How does an antibody grip a helix crowded with carboxylates? This site on a VRR-NUC domain-containing protein from an unclassified Mesorhizobium mixes acidic side chains with arginines and nonpolar patches, both on the helix and in the neighbouring loop. Burying a charge without a partner is costly, so a binder must reconcile close packing with polar chemistry.

Target sequence: MSEHQIQVSIISYLDRVLPSTIRAVGVSNNPRSAIAGAKEKARGMRKGFPDILLTGAFHGLLEVKQEGSYLRPEQEEWRDFLAAQQVPVAVVRSIDDVRETLTGWGVRLREAA

Starting antibody Fv: VH: EVQLQQSGAELVKPGASVKLSCTASGFPITQLYIHWVKQRPEKGLEWIGRINGRYGVTKYDPKFQDKATITADTSSNTAYLQLSSLTSEDTAVYYCAGRTIYSGMYWGQGTTLTVSS VL: DIQMTQSPASLSASVGETVTITCRASGNLDNDVAWYQQKQGKSPQLLVYNADNLEDGVPSRFSGSGSGTQYSLKINSLQPEDFGSYYCQHQGESPITFGGGTKLEIK

This is the structural model for those sequences.
Amino acid sequence: MSEHQIQVSIISYLDRVLPSTIRAVGVSNNPRSAIAGAKEKARGMRKGFPDILLTGAFHGLLEVKQEGSYLRPEQEEWRDFLAAQQVPVAVVRSIDDVRETLTGWGVRLREAA
Amino acid sequence: EVQLQQSGAELVKPGASVKLSCTASGFPITQLYIHWVKQRPEKGLEWIGRINGRYGVTKYDPKFQDKATITADTSSNTAYLQLSSLTSEDTAVYYCAGRTIYSGMYWGQGTTLTVSS
Amino acid sequence: DIQMTQSPASLSASVGETVTITCRASGNLDNDVAWYQQKQGKSPQLLVYNADNLEDGVPSRFSGSGSGTQYSLKINSLQPEDFGSYYCQHQGESPITFGGGTKLEIK
């Protein structure tokens, strides 16, 4: 399953299970070309920033990876920066990973009742 | 260009602790990841862990999680590797290696650690 | 974790020969591969980074290539000073992995 397909399934899951006080937002962090990348960078896109922002009553970030892949240097740098600021960040490879992560962060999921 | 100077050889008894140093020049340590690597002839190069010099965030190979502690002092531009509860298995050459985000590693000269009764 | 399988483990060659050392990764690396030379009693020295970028001061007889999971270091026209050990390295997230090494010996 591609990272795109994994992320689509995760967003769909989050839309179903997050309480109304928390929203998930996909973040564009991979330009399609050098020209598109220069324009997006000028508008504030940051290479390596995590893929999904959770915001509202809880703030945290999810990095989506396929099984067997690794964090690129830019992603590792972002993870180290965010960890130093005590911002919750997790790497997720499946919906099960997302559920375990949210539970560990203390996020109450709607389907838990 | 990154240059790394490591501390001198150590001869220590089992059960002791040792702290090895790695001083960077040519770059502020705040622009480097400093890695520590163990080498024994039969094991090749074994990665121990690293520290992000800017943020102080560390990561370790699980095999070394309870053995090694990596720290950095930005004022002296020096990283440290502390090894605890030494045994004969800790006898090796220890390298520090520095890199920026996009570079390969530039290695120090190595520190020989001998753990002997 | 990405594992690096390096081959051959040892290689005998004569001065003037051309040799190739290979490194296979357990997953795609997007060219995040470095190559190091280690002479006996010395620390490793960087030869190639990002798969095919030759470090300044390294002779042009060294070259790196590859993509995906397969990477190679080629040494054209071996010189006496080229004998020693060679390691590939995954440049990505920790834990960092090295190939098992290749000892290049004079025939």

All structures here, and every gain, loss or tie, come from computation rather than measurement. Binder residues are marked VH or VL and numbered sequentially along each chain. Each step modifies the current lead, initially the starting design.

The first step is VL D32L in CDR-L1. The starting design has no reliable pose, so the aspartate's contacts are unknown. Does this change improve predicted affinity?

Result: Yes, predicted affinity improves, and this becomes the current lead. Leucine rests against target P73, whose nonpolar ring probably suits it better than a carboxylate.

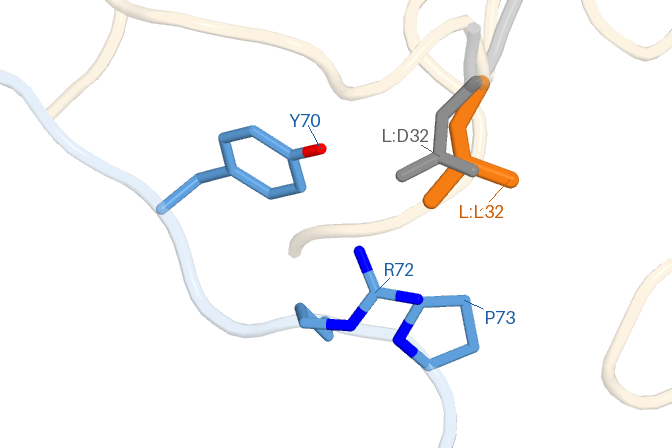
VL D32L near target Y70, R72 and P73, with the old side chain gray, the new one orange and target residues blue. In every panel, a dashed line is a polar contact in that particular model; some don't hold up in repeat predictions, and the text doesn't count them.

Next, VL L29F comes with VL G92D in CDR-L3. L29 has no consistent target contact, while G92 grazes target L71, P73 and E76. Could the pair boost binding?

Result: No, it is predicted to reduce binding. F29 packs against target Y70, but D92 puts a negative charge beside target E76. Repulsion is plausible, though neither change is tested alone.

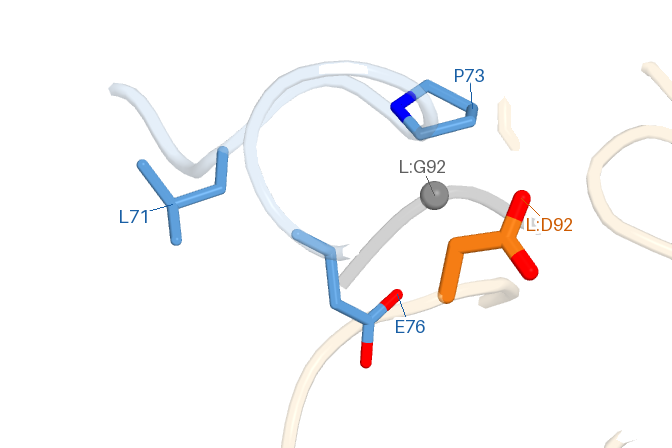
VL G92D near target L71, P73 and E76.

VL E93, in CDR-L3, lies against target Y70 and L71 and hydrogen-bonds to the L71 backbone. Does VL E93I outperform the current lead?

Result: It does in the prediction, and it is carried forward. Isoleucine sits against target P73 and E76. The gain comes even though VH R99 loses its salt bridge to target E76 and VH I101 leaves target P73 and E77. Removing an acid near the acidic helix may explain it.

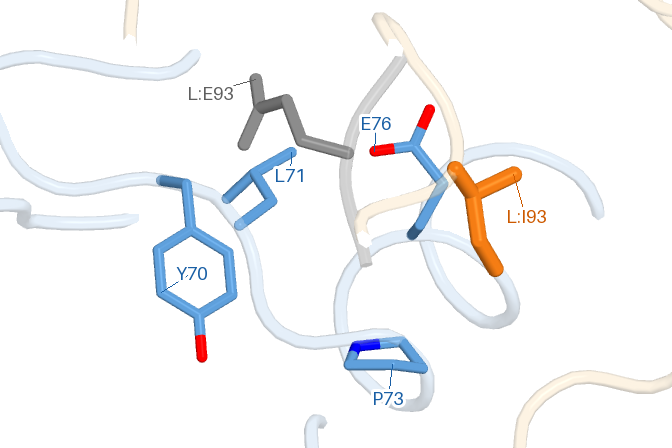
VL E93I near target Y70, L71, P73 and E76.

VH Y55, in CDR-H2, covers target D80, F81 and A84. Would VH Y55E be a gain or a loss?

Result: A large predicted loss. Glutamate still touches D80 and F81 but loses A84, and VH Y33 loses its hydrogen bond to target E77. New contacts, including a salt bridge from VH K59 to target E76, do not compensate. An acid probably fits poorly between a carboxylate and a phenyl ring.

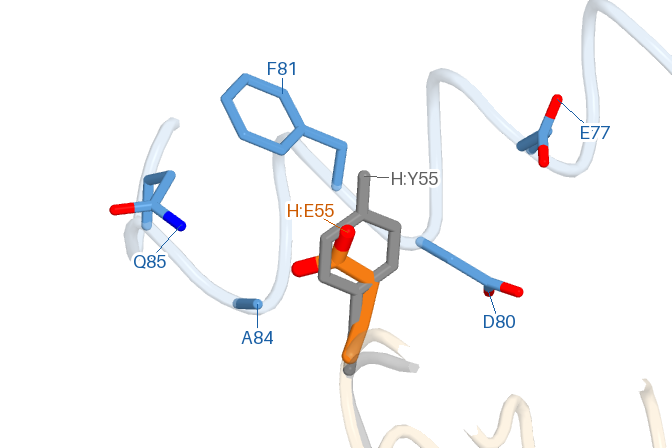
VH Y55E near target E77, D80, F81 and A84.

VH Y55L puts a neutral side chain on that same patch of target D80, F81 and A84. What is the predicted consequence for binding?

Result: Decline. Leucine reaches the same residues, but VH N52 stops packing against target D80 and VL D30 loses its hydrogen bond to target Y70. Hydrophobicity alone seems unable to replace tyrosine.

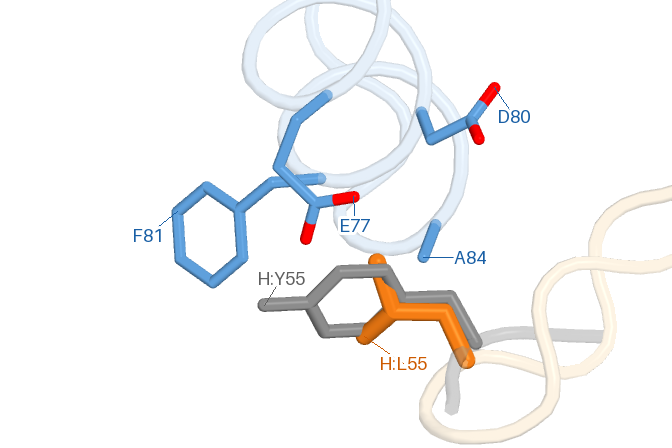
VH Y55L near target E77, D80, F81 and A84.

In CDR-H2, VH V57 touches target D80 and A84, while VH K59 sits near the like-charged target R79. Do VH V57I and K59R make a better or a worse binder?

Result: A better predicted binder, and both changes enter the current lead. I57 extends to target A83. R59 remains near R79 but now packs against it and forms a salt bridge with D80. VH I101 regains target P73 and E77, although VH R50 also nears R79. Longer reach may help at both positions, but the credit cannot be divided.

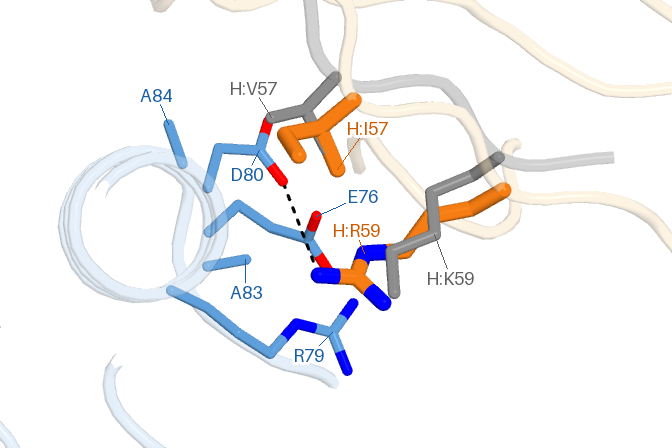
VH V57I and K59R near target E76, R79, D80, A83 and A84.

VH R59 now pairs with target D80 while lying against the positive R79. Does VH R59I improve affinity?

Result: No, predicted affinity drops. Isoleucine only brushes target E76 and R79. The salt bridge and packing apparently outweigh the cost of neighbouring positive charges.

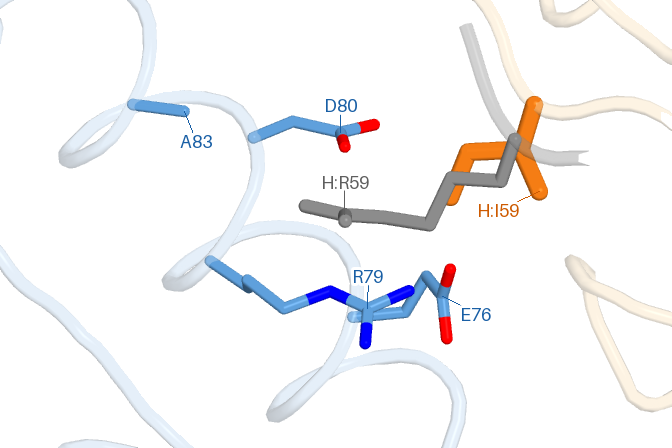
VH R59I near target E76, R79, D80 and A83.

VH Y33, in CDR-H1, hydrogen-bonds to target E77, and VH Y55 covers target D80, F81 and A84. Could VH Y33R with Y55M boost binding?

Result: No, predicted binding falls sharply. No reliable pose emerges, so contacts cannot explain the loss or assign it to either change.

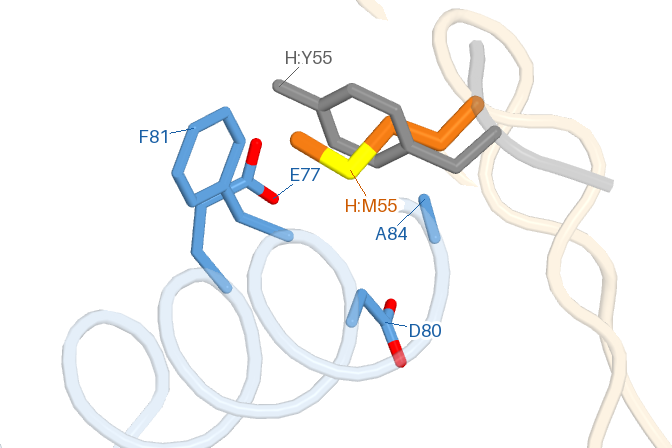
VH Y55M near target E77, D80, F81 and A84.

VH Y55F removes the hydroxyl from the ring on target D80, F81 and A84, while VL I93K replaces the side chain on target P73 and E76. Does this variant outperform the current lead?

Result: No, it is predicted to underperform. F55 keeps its patch and adds target E77, while K93 shifts to target Y70. VH R54 and R99 gain salt bridges to target E77 and E76, respectively, but VH Y102 loses its hydrogen bond to target E74. Either change could be responsible.

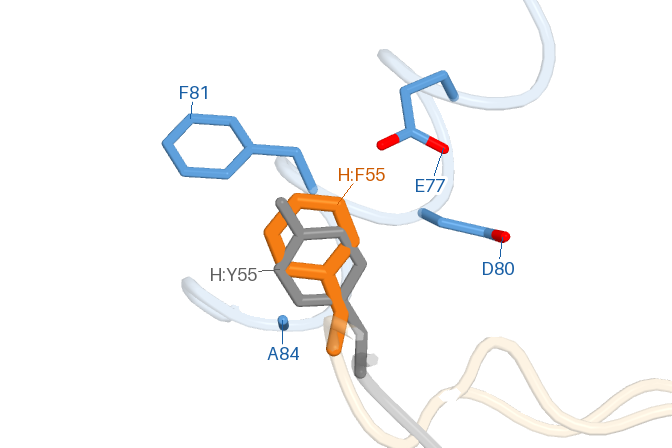
VH Y55F near target E77, D80, F81 and A84.

VH Y102, in CDR-H3, leans on target P73 and hydrogen-bonds to target E74. Would VH Y102S be a gain or a loss?

Result: Neither, in the prediction, and the current lead keeps tyrosine. Serine makes no lasting target contact, suggesting that the tyrosine's interactions add little overall.

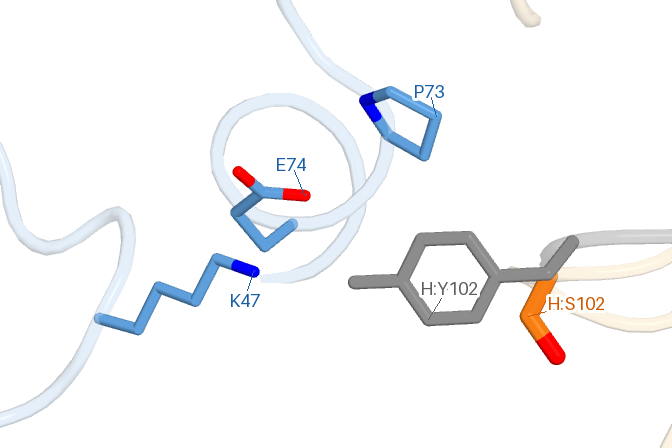
VH Y102S near target K47, P73 and E74.

VH I57 contacts target D80, A83 and A84, and VH R59 engages target R79 and D80. What is the consequence of VH I57Y with R59W?

Result: A steep decline in predicted binding. Y57 keeps D80 and A83 but loses A84, and W59 lies against R79 without the salt bridge to D80. Lost charge pairing and awkward bulk could both contribute.

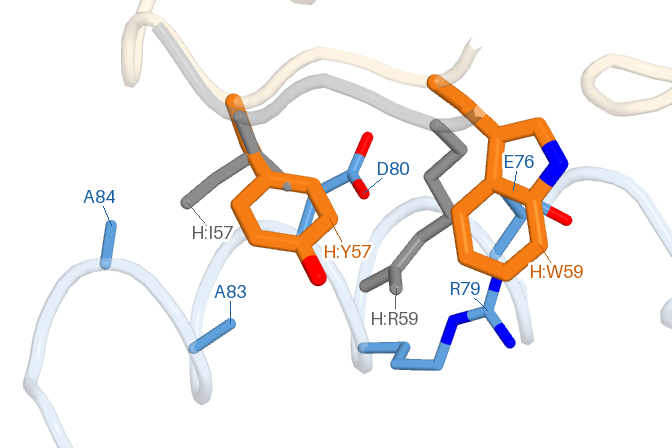
VH I57Y and R59W near target E76, R79, D80, A83 and A84.

VL S94, in CDR-L3, hydrogen-bonds to target E76. Does VL S94V make a better or a worse binder?

Result: A worse predicted binder. Valine has no hydroxyl and only skims E76, which probably leaves that carboxylate less well satisfied. Packing also disappears between VH R59 and target R79, and between VH Y102 and target P73.

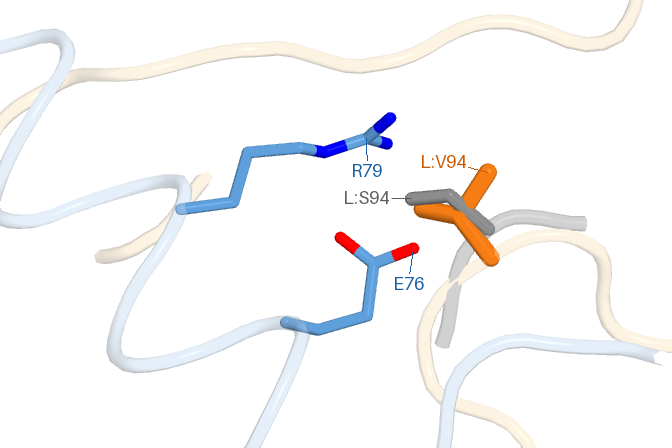
VL S94V near target E76 and R79.

VH R59Y puts a neutral, hydrogen-bonding ring in place of the arginine that meets target R79 and D80. Does affinity improve?

Result: No, modelled affinity drops. Tyrosine packs against R79 and hydrogen-bonds to it, but the D80 salt bridge is gone, again the likely cost. Elsewhere, VL I2 and P95 gain contact with target Y70 while VL L32 loses it, and VH Y102 leaves target P73 and E74.

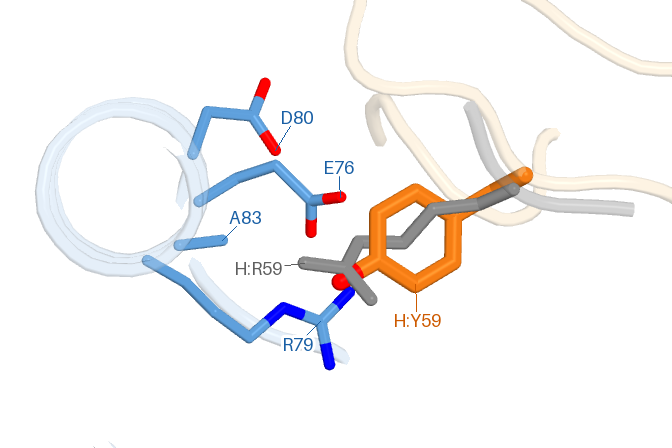
VH R59Y near target E76, R79, D80 and A83.

The next step combines VH R59Y, at the R79 and D80 contact, with VL L32F, where leucine touches target Y70 and P73. Could these together boost binding?

Result: No, binding is again expected to weaken. F32 keeps leucine's partners, Y59 engages R79 as before, and the VL S94 backbone gains a hydrogen bond to target E76. The larger side chain at VL 32 does not appear to offset the missing arginine.

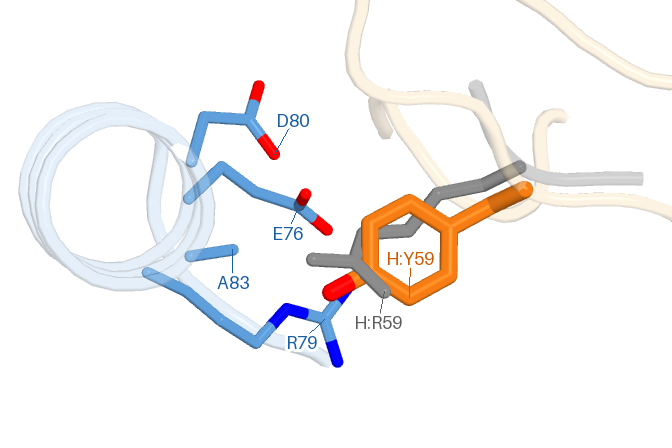
VH R59Y near target E76, R79, D80 and A83.

VH Y55V and R59V shorten the side chains that cover target D80, F81 and A84 and engage target R79 and D80. Does this variant outperform the current lead?

Result: No, its predicted binding is far weaker. V55 loses F81, V59 has no stable target contact, and VH Y102 leaves target P73, although VH R54 gains a salt bridge to target E77. Both valines are probably too short, but their effects are not separated.

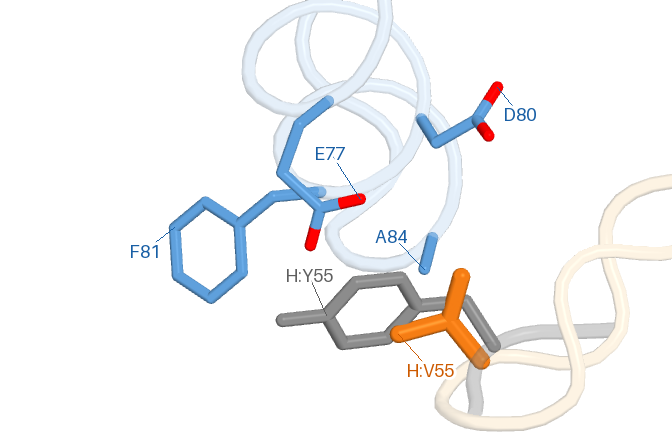
VH Y55V near target E77, D80, F81 and A84.

VH I101, in CDR-H3, rests on target P73 and E77, while VL L29 grazes target Y70. Would VH I101L with VL L29P be a gain or a loss?

Result: A predicted gain, and both changes join the current lead. L101 keeps the same partners, and the P29 backbone hydrogen-bonds to Y70. VL D30 now packs against Y70, and VL D1 forms a backbone-to-backbone hydrogen bond with target S69. Proline may steady CDR-L1, though leucine could also contribute.

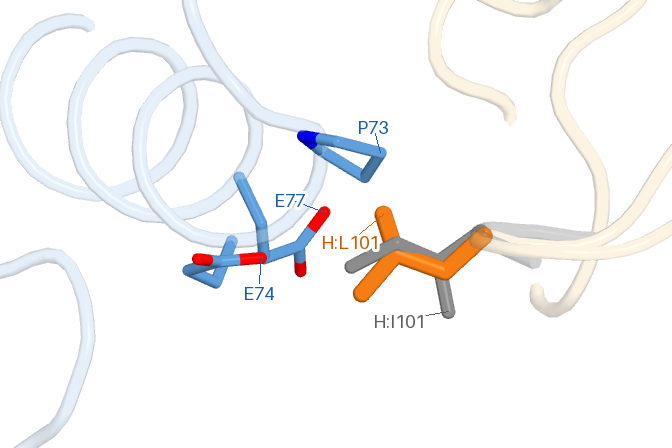
VH I101L near target P73, E74 and E77.

VL I93E restores the original glutamate where isoleucine touches target P73 and E76. What is the consequence in this newer background?

Result: A large decline in predicted binding. Glutamate returns to target Y70 and L71 and forms a salt bridge with target R79. VH R99 pairs with target E76, and VL N28 bonds to the target G68 backbone. However, the hydrogen bonds from VL D1 to target S69 and from VL P29 and D30 to Y70 vanish. Isoleucine seems to support a better overall seating.

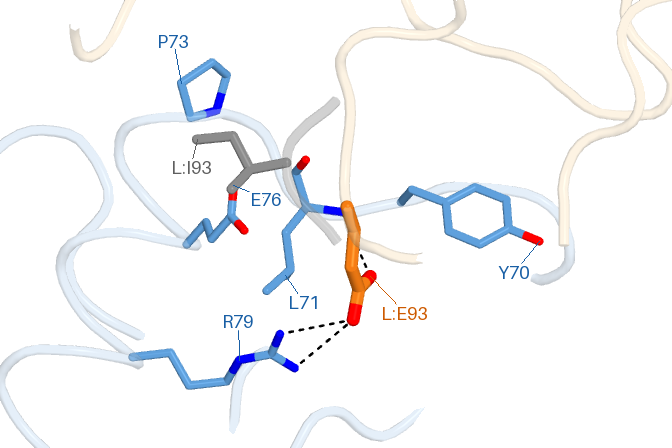
VL I93E near target Y70, L71, P73, E76 and R79.

In CDR-H2, VH N52 hydrogen-bonds to target E77 and D80 and packs against D80, while VH R54 just reaches E77. Do VH N52Q and R54F make a better or a worse binder?

Result: A much worse predicted binder, with no dependable pose. A longer amide might disrupt the hydrogen bonds, and losing a positive charge near the acidic helix might hurt, but no contacts are available to decide.

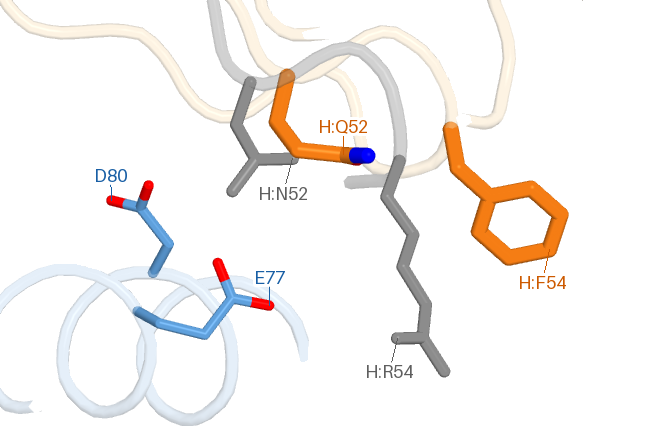
VH N52Q and R54F, laid onto the earlier design's pose, near target E77 and D80.

The best design overall carries VH V57I, K59R and I101L with VL L29P, D32L and E93I. It is predicted to bind far better than the start, with a confidently modelled interface.

Final sequence: VH: EVQLQQSGAELVKPGASVKLSCTASGFPITQLYIHWVKQRPEKGLEWIGRINGRYGITRYDPKFQDKATITADTSSNTAYLQLSSLTSEDTAVYYCAGRTLYSGMYWGQGTTLTVSS VL: DIQMTQSPASLSASVGETVTITCRASGNPDNLVAWYQQKQGKSPQLLVYNADNLEDGVPSRFSGSGSGTQYSLKINSLQPEDFGSYYCQHQGISPITFGGGTKLEIK

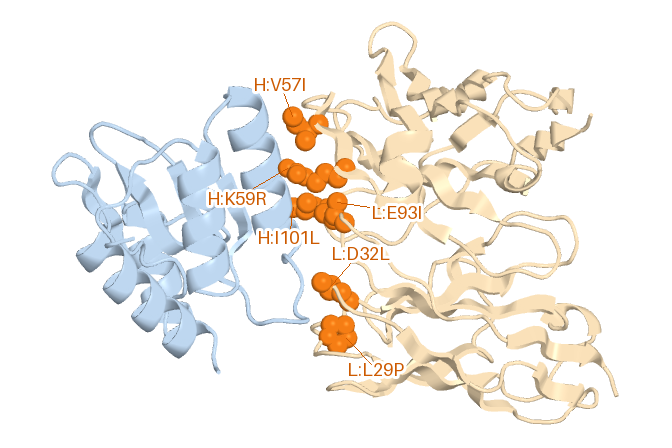
The whole final complex, with the target pale blue, the binder pale orange and side chains that differ from the start as orange spheres.

What, then, does this target want? Around target P73, the predictions favor aliphatic side chains: leucine at VL 32, isoleucine at VL 93 and leucine at VH 101. Along target D80, F81, A83 and A84, they favor tyrosine at VH 55 and isoleucine at VH 57. Target Y70 is held by VL I2, P29, D30, L32 and H90, with D30 also pairing with target R72.

For the helix's carboxylates, the predictions favor well-placed polar partners: arginine at VH 59 for D80 and serine at VL 94 for E76. VH Y33 and N52 hydrogen-bond to E77, and VH R50 bridges E76 and D80, though none of these is tested alone. VH Y102 appears dispensable.

The predictions disfavor acids at VH 55, VL 32 and VL 93, and possibly VL 92, as well as replacing VH Y55 with a smaller side chain or VH R59 with a neutral one. They also caution against judging a change by a new salt bridge, since several designs gain one and still lose predicted affinity.